Client: The target is a MAGE domain-containing protein from Ordospora: MDNLRTLVGEFIRIIIDKQSVSMPIRKQSIKDGLGITQKEMHMLIRQADTHLQKLGLELVGINKGRLVGIEHAEKFFIRRLKPSRMPPRIPIEDFKGIVVIFAFVILEHSCIEEKRLCNLLHNAGVMRSEEEFFQIISWAKKQGYLCTSKDNEQSIVELGWKYHCEFPGFDPRACLKAFASDTKEQS

The starting minibinder is: MNKYEAATFVLAIASEFLKRNPIENPEDTLEFIEFVVKVIEKFSDDKEVKKLAKKLKKKLKKELKKAKK

Backbone model:
Amino acid sequence: MDNLRTLVGEFIRIIIDKQSVSMPIRKQSIKDGLGITQKEMHMLIRQADTHLQKLGLELVGINKGRLVGIEHAEKFFIRRLKPSRMPPRIPIEDFKGIVVIFAFVILEHSCIEEKRLCNLLHNAGVMRSEEEFFQIISWAKKQGYLCTSKDNEQSIVELGWKYHCEFPGFDPRACLKAFASDTKEQS
Amino acid sequence: MNKYEAATFVLAIASEFLKRNPIENPEDTLEFIEFVVKVIEKFSDDKEVKKLAKKLKKKLKKELKKAKK
């Protein structure tokens, strides 16, 4: 009992110590740091999540920039179980681009070719150059807001794990209906 | 792509993002609102889209003045 509690505490400490730059930590790094077997690691993951939830936190599992179950994760992140009043600050320049990117990706069924996204942003006046586009995409991928993959030599953009963590249950179509009603009332 | 739908999604996401990630500096908040309005106007010369953008701008400016007091 005391040994398991100590291991849970060290598991959580390792993640918190390395999470200071908002980056998920590799499962293998935790396993090596604790010097435990794979079987012990599976048990520990569930126990750590149970402990974190008692503190109003949760363990987040990530593979290739996407949310997955914690049993299948390659990387971990700890977040608040409920949104906080004091969220992390986002620089205004990064925020501008990412909001429009989210809108276009969602409208394209959460999957859009990178070249098409670049053209849409350029035509909307969000980006003046390909350099600006690549800077925003690179930042968004590093943050976890986007992830990319290859499909027949085409780079495909999708929403990343951090989007899903920060916008749980958000329904932009409900907002569309609300704006439509409000517009008709004013006209 | 439906221009009205695109503009409304930008508005919806911007509004939800500000609710979850408040910008503390009023100047940055106003700059963000101006940016969102500019993007919406670029989607279309549609009168309904422009009315929606002007309405959003007024509403957010009113809320900013209220928050300062």

Consultant: All structures and outcomes here are computed predictions, with no binding measurements behind them.

Client: Should I expect Val39Pro in the binder to leave binding intact, or change it?

Consultant: Change it for the worse, by prediction. Val39, in the binder's second helix, rests against target Val100, whereas the proline design cannot be placed on the target with confidence. Proline lacks a backbone NH and probably disrupts the helix. The starting design remains the baseline.

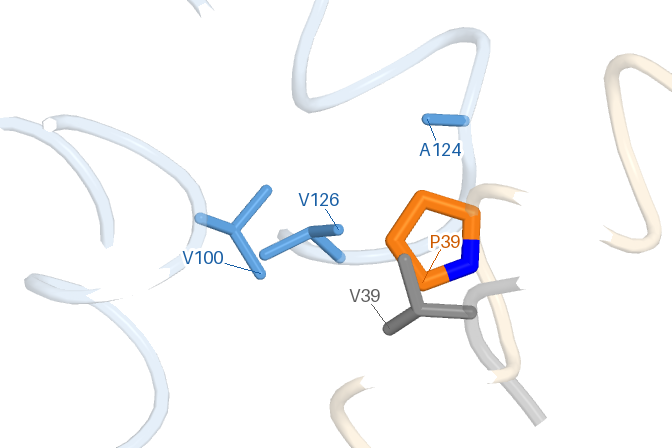
Val39Pro near target Val100, Ala124 and Val126, with the old side chain gray, the new one orange and target residues blue. Only one of the repeated predictions is pictured each time, with dashes for its possible hydrogen bonds; the text follows the consensus of the predictions, so the two can differ.

Client: Is my colleague right that Ile23Trp + Lys42Asn binds more poorly than the baseline?

Consultant: No, predicted binding is far stronger, making this the new baseline. Loop residue Ile23 only grazes target Ile92; tryptophan lies against target Ile92 and Phe95 and hydrogen-bonds to the Ile90 backbone. In the second helix, Asn42 replaces lysine's packing on target Ala124 with a hydrogen bond to its backbone. Either edit could contribute.

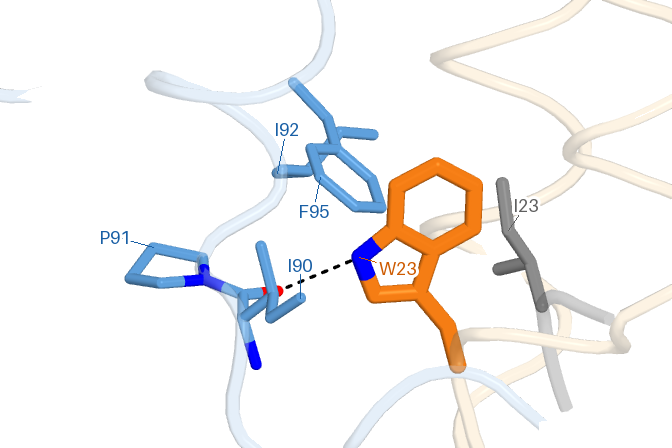
Ile23Trp with target Ile90, Pro91, Ile92 and Phe95.

Client: Does Met1Val + Glu24Asp reduce the binder's hold?

Consultant: No, the modelled hold is about the same, so the baseline stays. The binder's terminal methionine reaches target Phe104, Leu107 and Leu120, while the shorter valine keeps only Leu120. Either acid at loop position 24 merely skims the target. Methionine's extra reach seems dispensable.

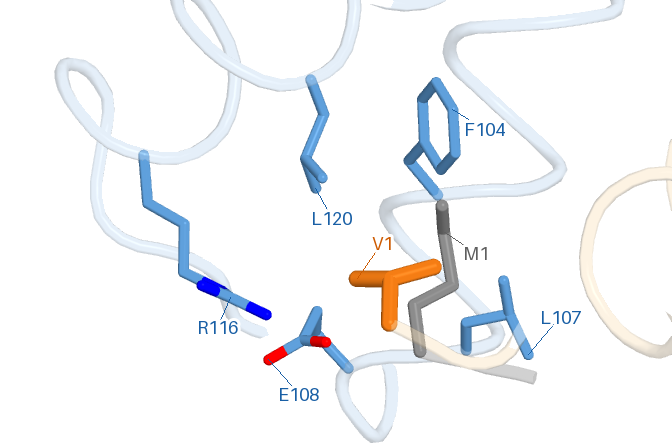
Met1Val with target Phe104, Leu107 and Leu120.

Client: Phe9Tyr + Asp28Trp: good idea or bad idea?

Consultant: Bad idea; predicted binding drops. In the first helix, Tyr9 keeps phenylalanine's contacts with target Ala103, Ile106, Leu107 and Pro172 but loses Arg173. Its hydroxyl may suit this greasy pocket poorly. In the second helix, Trp28 adds target Phe95 to its Ile92 contact, but binder Trp23 loses Ile92, suggesting competition for space.

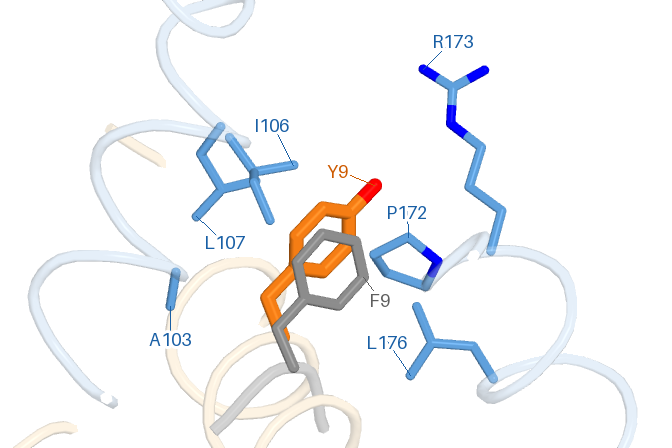
Phe9Tyr with target Ala103, Ile106, Leu107, Pro172 and Arg173.

Client: How would Leu52Gln change the interaction?

Consultant: It likely wouldn't, according to the prediction. Glutamine leans on target Phe179 just as leucine does, so this third-helix position apparently tolerates a polar side chain. The baseline keeps leucine.

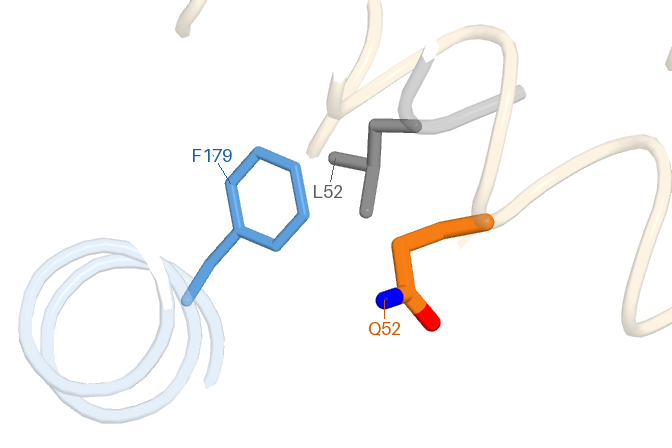
Leu52Gln beside target Phe179.

Client: Is the interaction likely to be reinforced by Glu5Leu + Lys55Met?

Consultant: No, it is predicted to stay much as it is, and neither edit is kept. In the first helix, Leu5 preserves glutamate's packing against target Leu107 and Leu176 but gives up the salt bridge to Arg173. In the third, Met55 meets target Thr183, whereas lysine just brushes Gln186. The bridge seems replaceable, though the edits could offset each other.

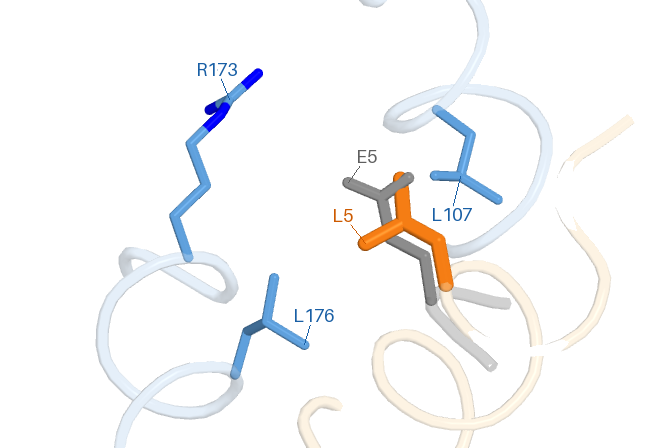
Glu5Leu with target Leu107, Arg173 and Leu176.

Client: Would Glu5Ser leave binding intact, or change it?

Consultant: Change it for the worse, in the prediction. Serine loses the salt bridge to target Arg173 and the contact with Leu176, and hardly reaches Leu107. Since the leucine design holds up without the bridge, enough length to pack is probably what this position needs.

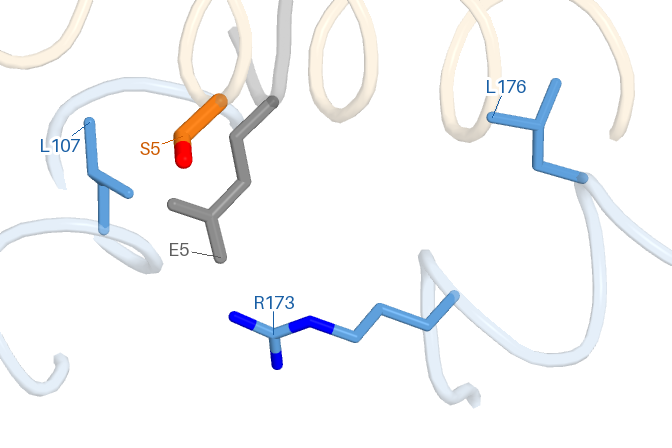
Glu5Ser with target Leu107, Arg173 and Leu176.

Client: My colleague thinks Phe9Gly + Glu16Tyr binds more poorly than the baseline. Is that true?

Consultant: Yes, the prediction agrees. Glycine vacates the pocket around target Ala103, Ile106 and Leu107, and is also a poor helix former. Further along the first helix, Tyr16 retains glutamate's contact with target Phe167 but loses Phe170. The empty pocket is a plausible cause, though the edits are not separated.

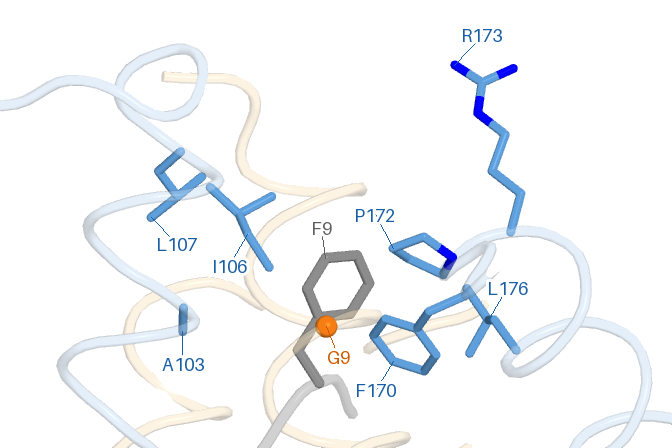
Phe9Gly with target Ala103, Ile106, Leu107 and Pro172.

Client: Does Phe9Arg loosen the hold?

Consultant: Yes, the predicted hold is greatly reduced. Arginine still touches target Ala103 and Pro172 but loses Ile106, Leu107 and Arg173. A positive charge probably fares badly among nonpolar side chains and near the target's own arginine. A new salt bridge from binder Lys59 to target Asp182 does not rescue it.

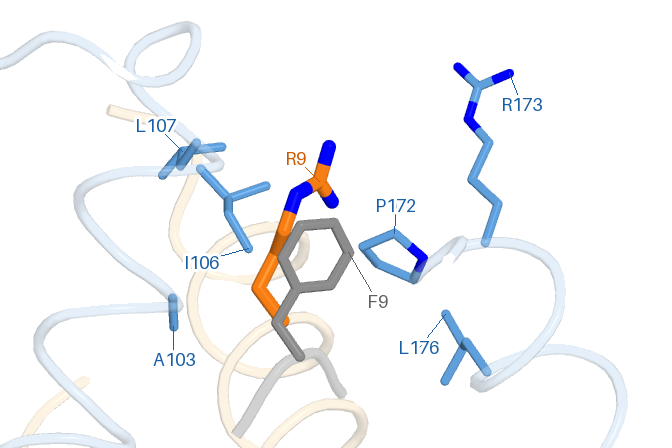
Phe9Arg with target Ala103, Ile106, Leu107, Pro172 and Arg173.

Client: Is Ile13Phe a good idea or a bad one?

Consultant: A good one; predicted affinity rises, and this becomes the baseline. From the first helix, isoleucine contacts target Val99, Phe102, Ala103 and Phe170. Phenylalanine gives up Val99, keeps the others and adds Ile106, Tyr163 and Pro172. The larger ring appears to fill this aromatic-lined pocket more completely.

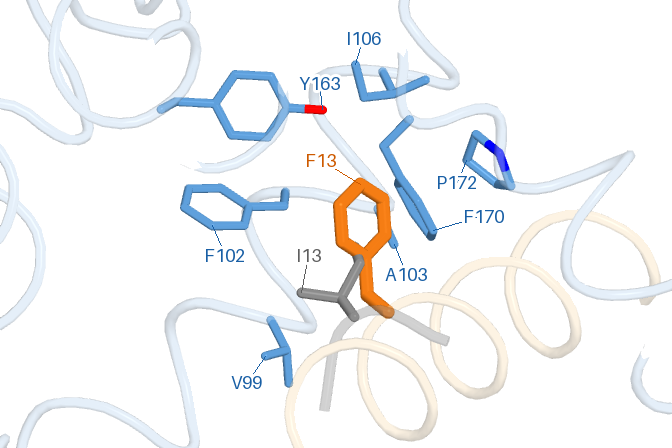
Ile13Phe with target Val99, Phe102, Ile106, Tyr163 and Phe170.

Client: How would Val10Glu + Glu16His affect the interaction?

Consultant: They are predicted to weaken it sharply. Both first-helix positions keep their partners: target Val100 for position 10, and Phe167 and Phe170 for position 16. However, Glu10 brings a charge against a nonpolar surface, which may be costly, and binder Phe13 and Arg20 lose target Pro172 and Phe167, respectively. Neither edit can be blamed alone.

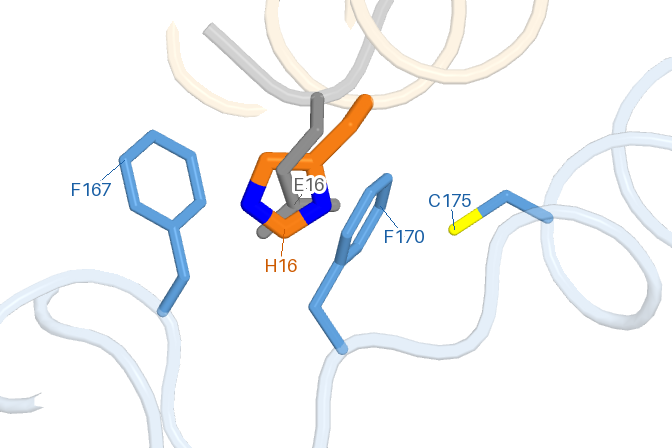
Glu16His with target Phe167, Phe170 and Cys175.

Client: Is Phe13Val + Arg20Gln likely to reinforce binding?

Consultant: No, predicted binding is severely undermined. Valine touches target Val99, Ala103 and Phe170 but no longer Phe102, Ile106, Tyr163 or Pro172, presumably underfilling the pocket. Late in the first helix, Arg20 lies against target Phe167 and hydrogen-bonds to the Glu166 backbone; glutamine trades both for a contact with Met86. Both losses could matter.

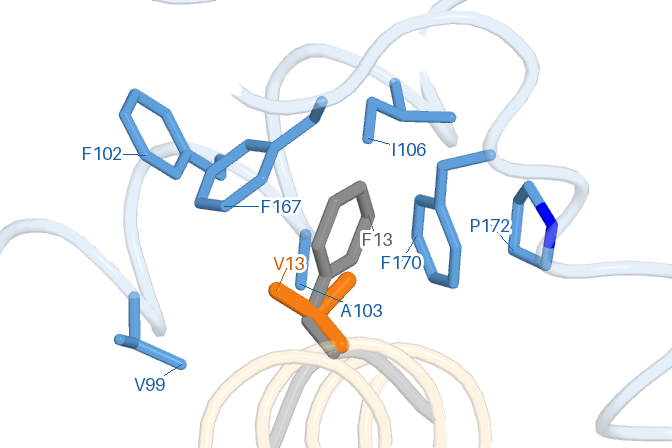
Phe13Val with target Val99, Phe102, Ile106 and Phe170.

Client: Should I expect binding to stay the same with Glu16Ile + Arg20Trp?

Consultant: No, it is predicted to become far worse. Ile16 keeps target Phe167 and Phe170. Trp20 contacts target Pro87 and Phe167 but loses arginine's hydrogen bond to the Glu166 backbone. That bond also vanishes in the glutamine design, suggesting it matters, although each comes with a second edit.

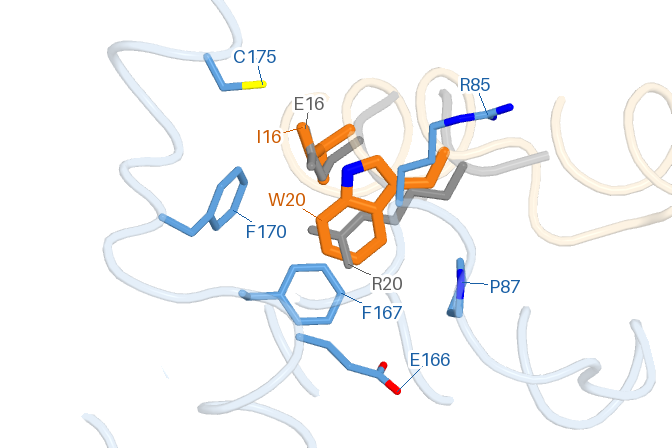
Arg20Trp and Glu16Ile with target Pro87, Glu166, Phe167 and Phe170.

Client: Does Ala7Gly + Pro22Tyr bind more poorly, as my colleague suspects?

Consultant: No, it is predicted to bind more strongly and becomes the baseline. Loop residue Pro22 scarcely meets target Pro87, while tyrosine rests against Pro88 and Phe95. Position 7, in the first helix, makes no lasting contact as either residue. The added ring is the likelier explanation, but glycine could contribute indirectly.

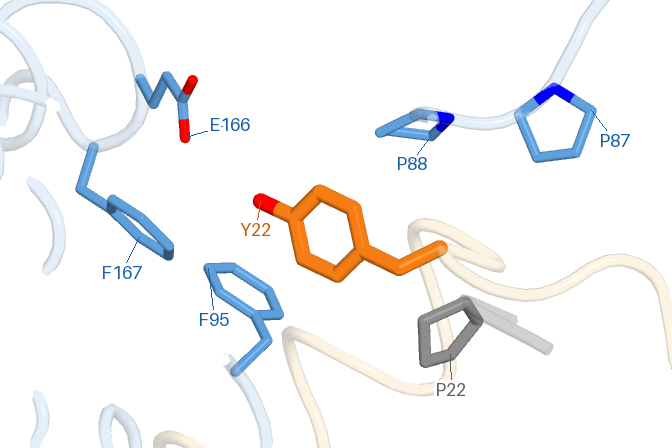
Pro22Tyr with target Pro87, Pro88 and Phe95.

Client: Does Glu24Leu + Glu27Asp reduce the hold?

Consultant: Yes, the modelled hold is reduced. In this baseline Glu24 lies against target Pro87; leucine loses that and only grazes Ile92. Second-helix position 27 has no stable contact either way. Binder Tyr22 and Trp23 both leave target Phe95, and Trp23 also leaves Ile92, suggesting a disturbed loop.

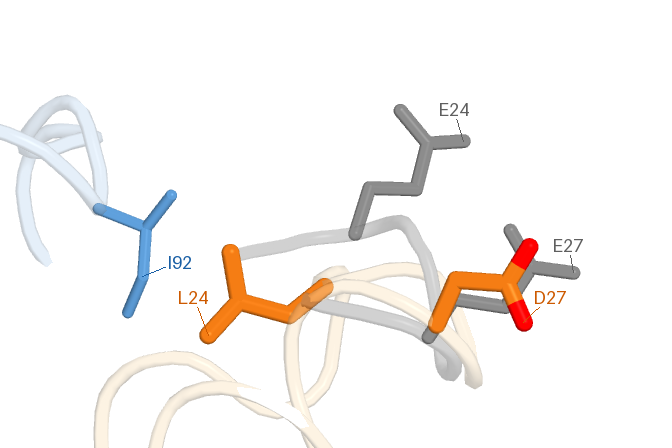
Glu24Leu and Glu27Asp near target Ile92, with the old binder laid onto the new pose.

Client: Ala14Leu + Glu24Leu: good or bad for binding?

Consultant: Bad; predicted binding falls. In the first helix, Ala14 hardly touches target Val99, while leucine presses against Val99 and Val100. Leu24 loses target Pro87. The binder shifts, and its Met1 leaves target Phe104 and Leu120. The bulk at position 14 may displace it, but Glu24Leu also occurs in the previous weaker design.

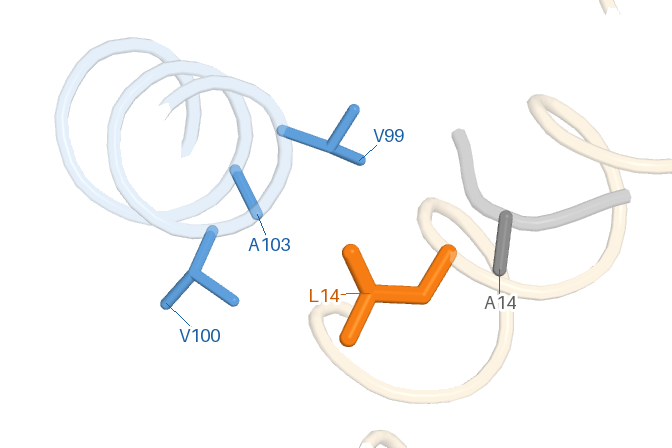
Ala14Leu with target Val99, Val100 and Ala103.

Client: What would Ala14Leu + Phe17Met do to the interaction?

Consultant: Weaken it, by prediction. Here Leu14 only skims target Val99, as alanine does. One helical turn along, Met17 keeps phenylalanine's contacts with target Phe95, Val99, Phe102 and Phe167 but loses Ile98. A flexible chain may fit this aromatic patch less well than a ring, though the leucine could share responsibility.

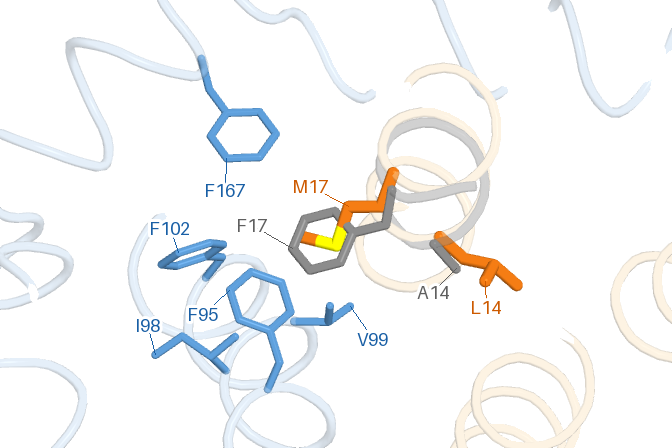
Phe17Met and Ala14Leu with target Phe95, Ile98, Val99, Phe102 and Phe167.

Client: Is the interaction likely to be reinforced by Phe32Leu?

Consultant: No, the prediction has it undermined. Phe32, in the second helix, spans target Lys96 and Val99; leucine reaches only Lys96. Binder Phe13, which touches target Val99 in this baseline, loses it too. The smaller side chain probably leaves a gap, despite a new hydrogen bond from binder Tyr22 to target Glu166.

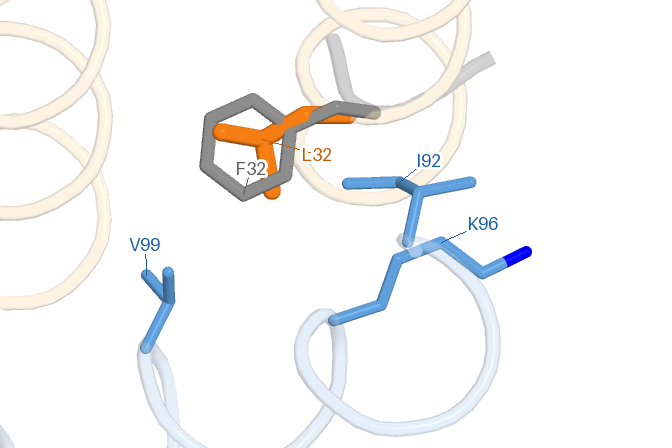
Phe32Leu with target Ile92, Lys96 and Val99.

Client: Which design is best overall?

Consultant: The one carrying Ala7Gly + Ile13Phe + Pro22Tyr + Ile23Trp + Lys42Asn. It is predicted to bind far better than the start, with a confidently modelled interface: MNKYEAGTFVLAFASEFLKRNYWENPEDTLEFIEFVVKVIENFSDDKEVKKLAKKLKKKLKKELKKAKK

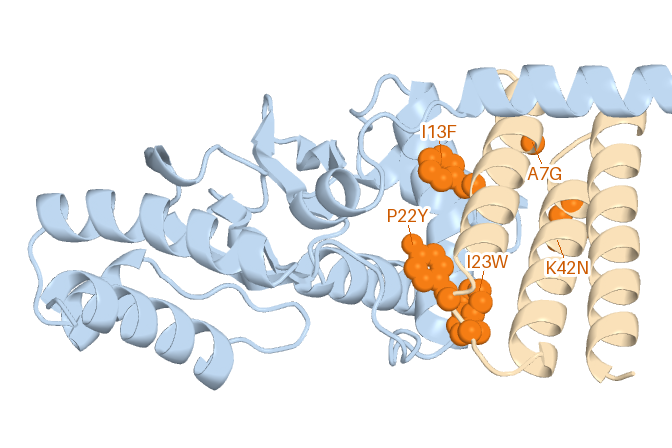
The final complex, target pale blue and binder pale orange, with side chains that differ from the start as orange spheres.

Client: What does this target want from a binder?

Consultant: The predictions favor aromatic rings across its hydrophobic surface. The clearest cases are binder Phe9 against target Ile106 and Leu107, Phe13 among target Phe102, Tyr163 and Phe170, and Phe32 over target Val99. Paired edits also support binder Phe17, Tyr22 and Trp23 around target Phe95, and hydrogen bonds from binder Arg20 and Trp23 to the target's backbone. Binder position 5 seems to need a side chain long enough to pack, while positions 1 and 52 look tolerant.

They disfavor charge at binder position 9, smaller side chains in place of the phenylalanines, and proline at position 39. On less direct evidence, also avoid charge at position 10, leucine at 14 or 24, and replacing Glu16.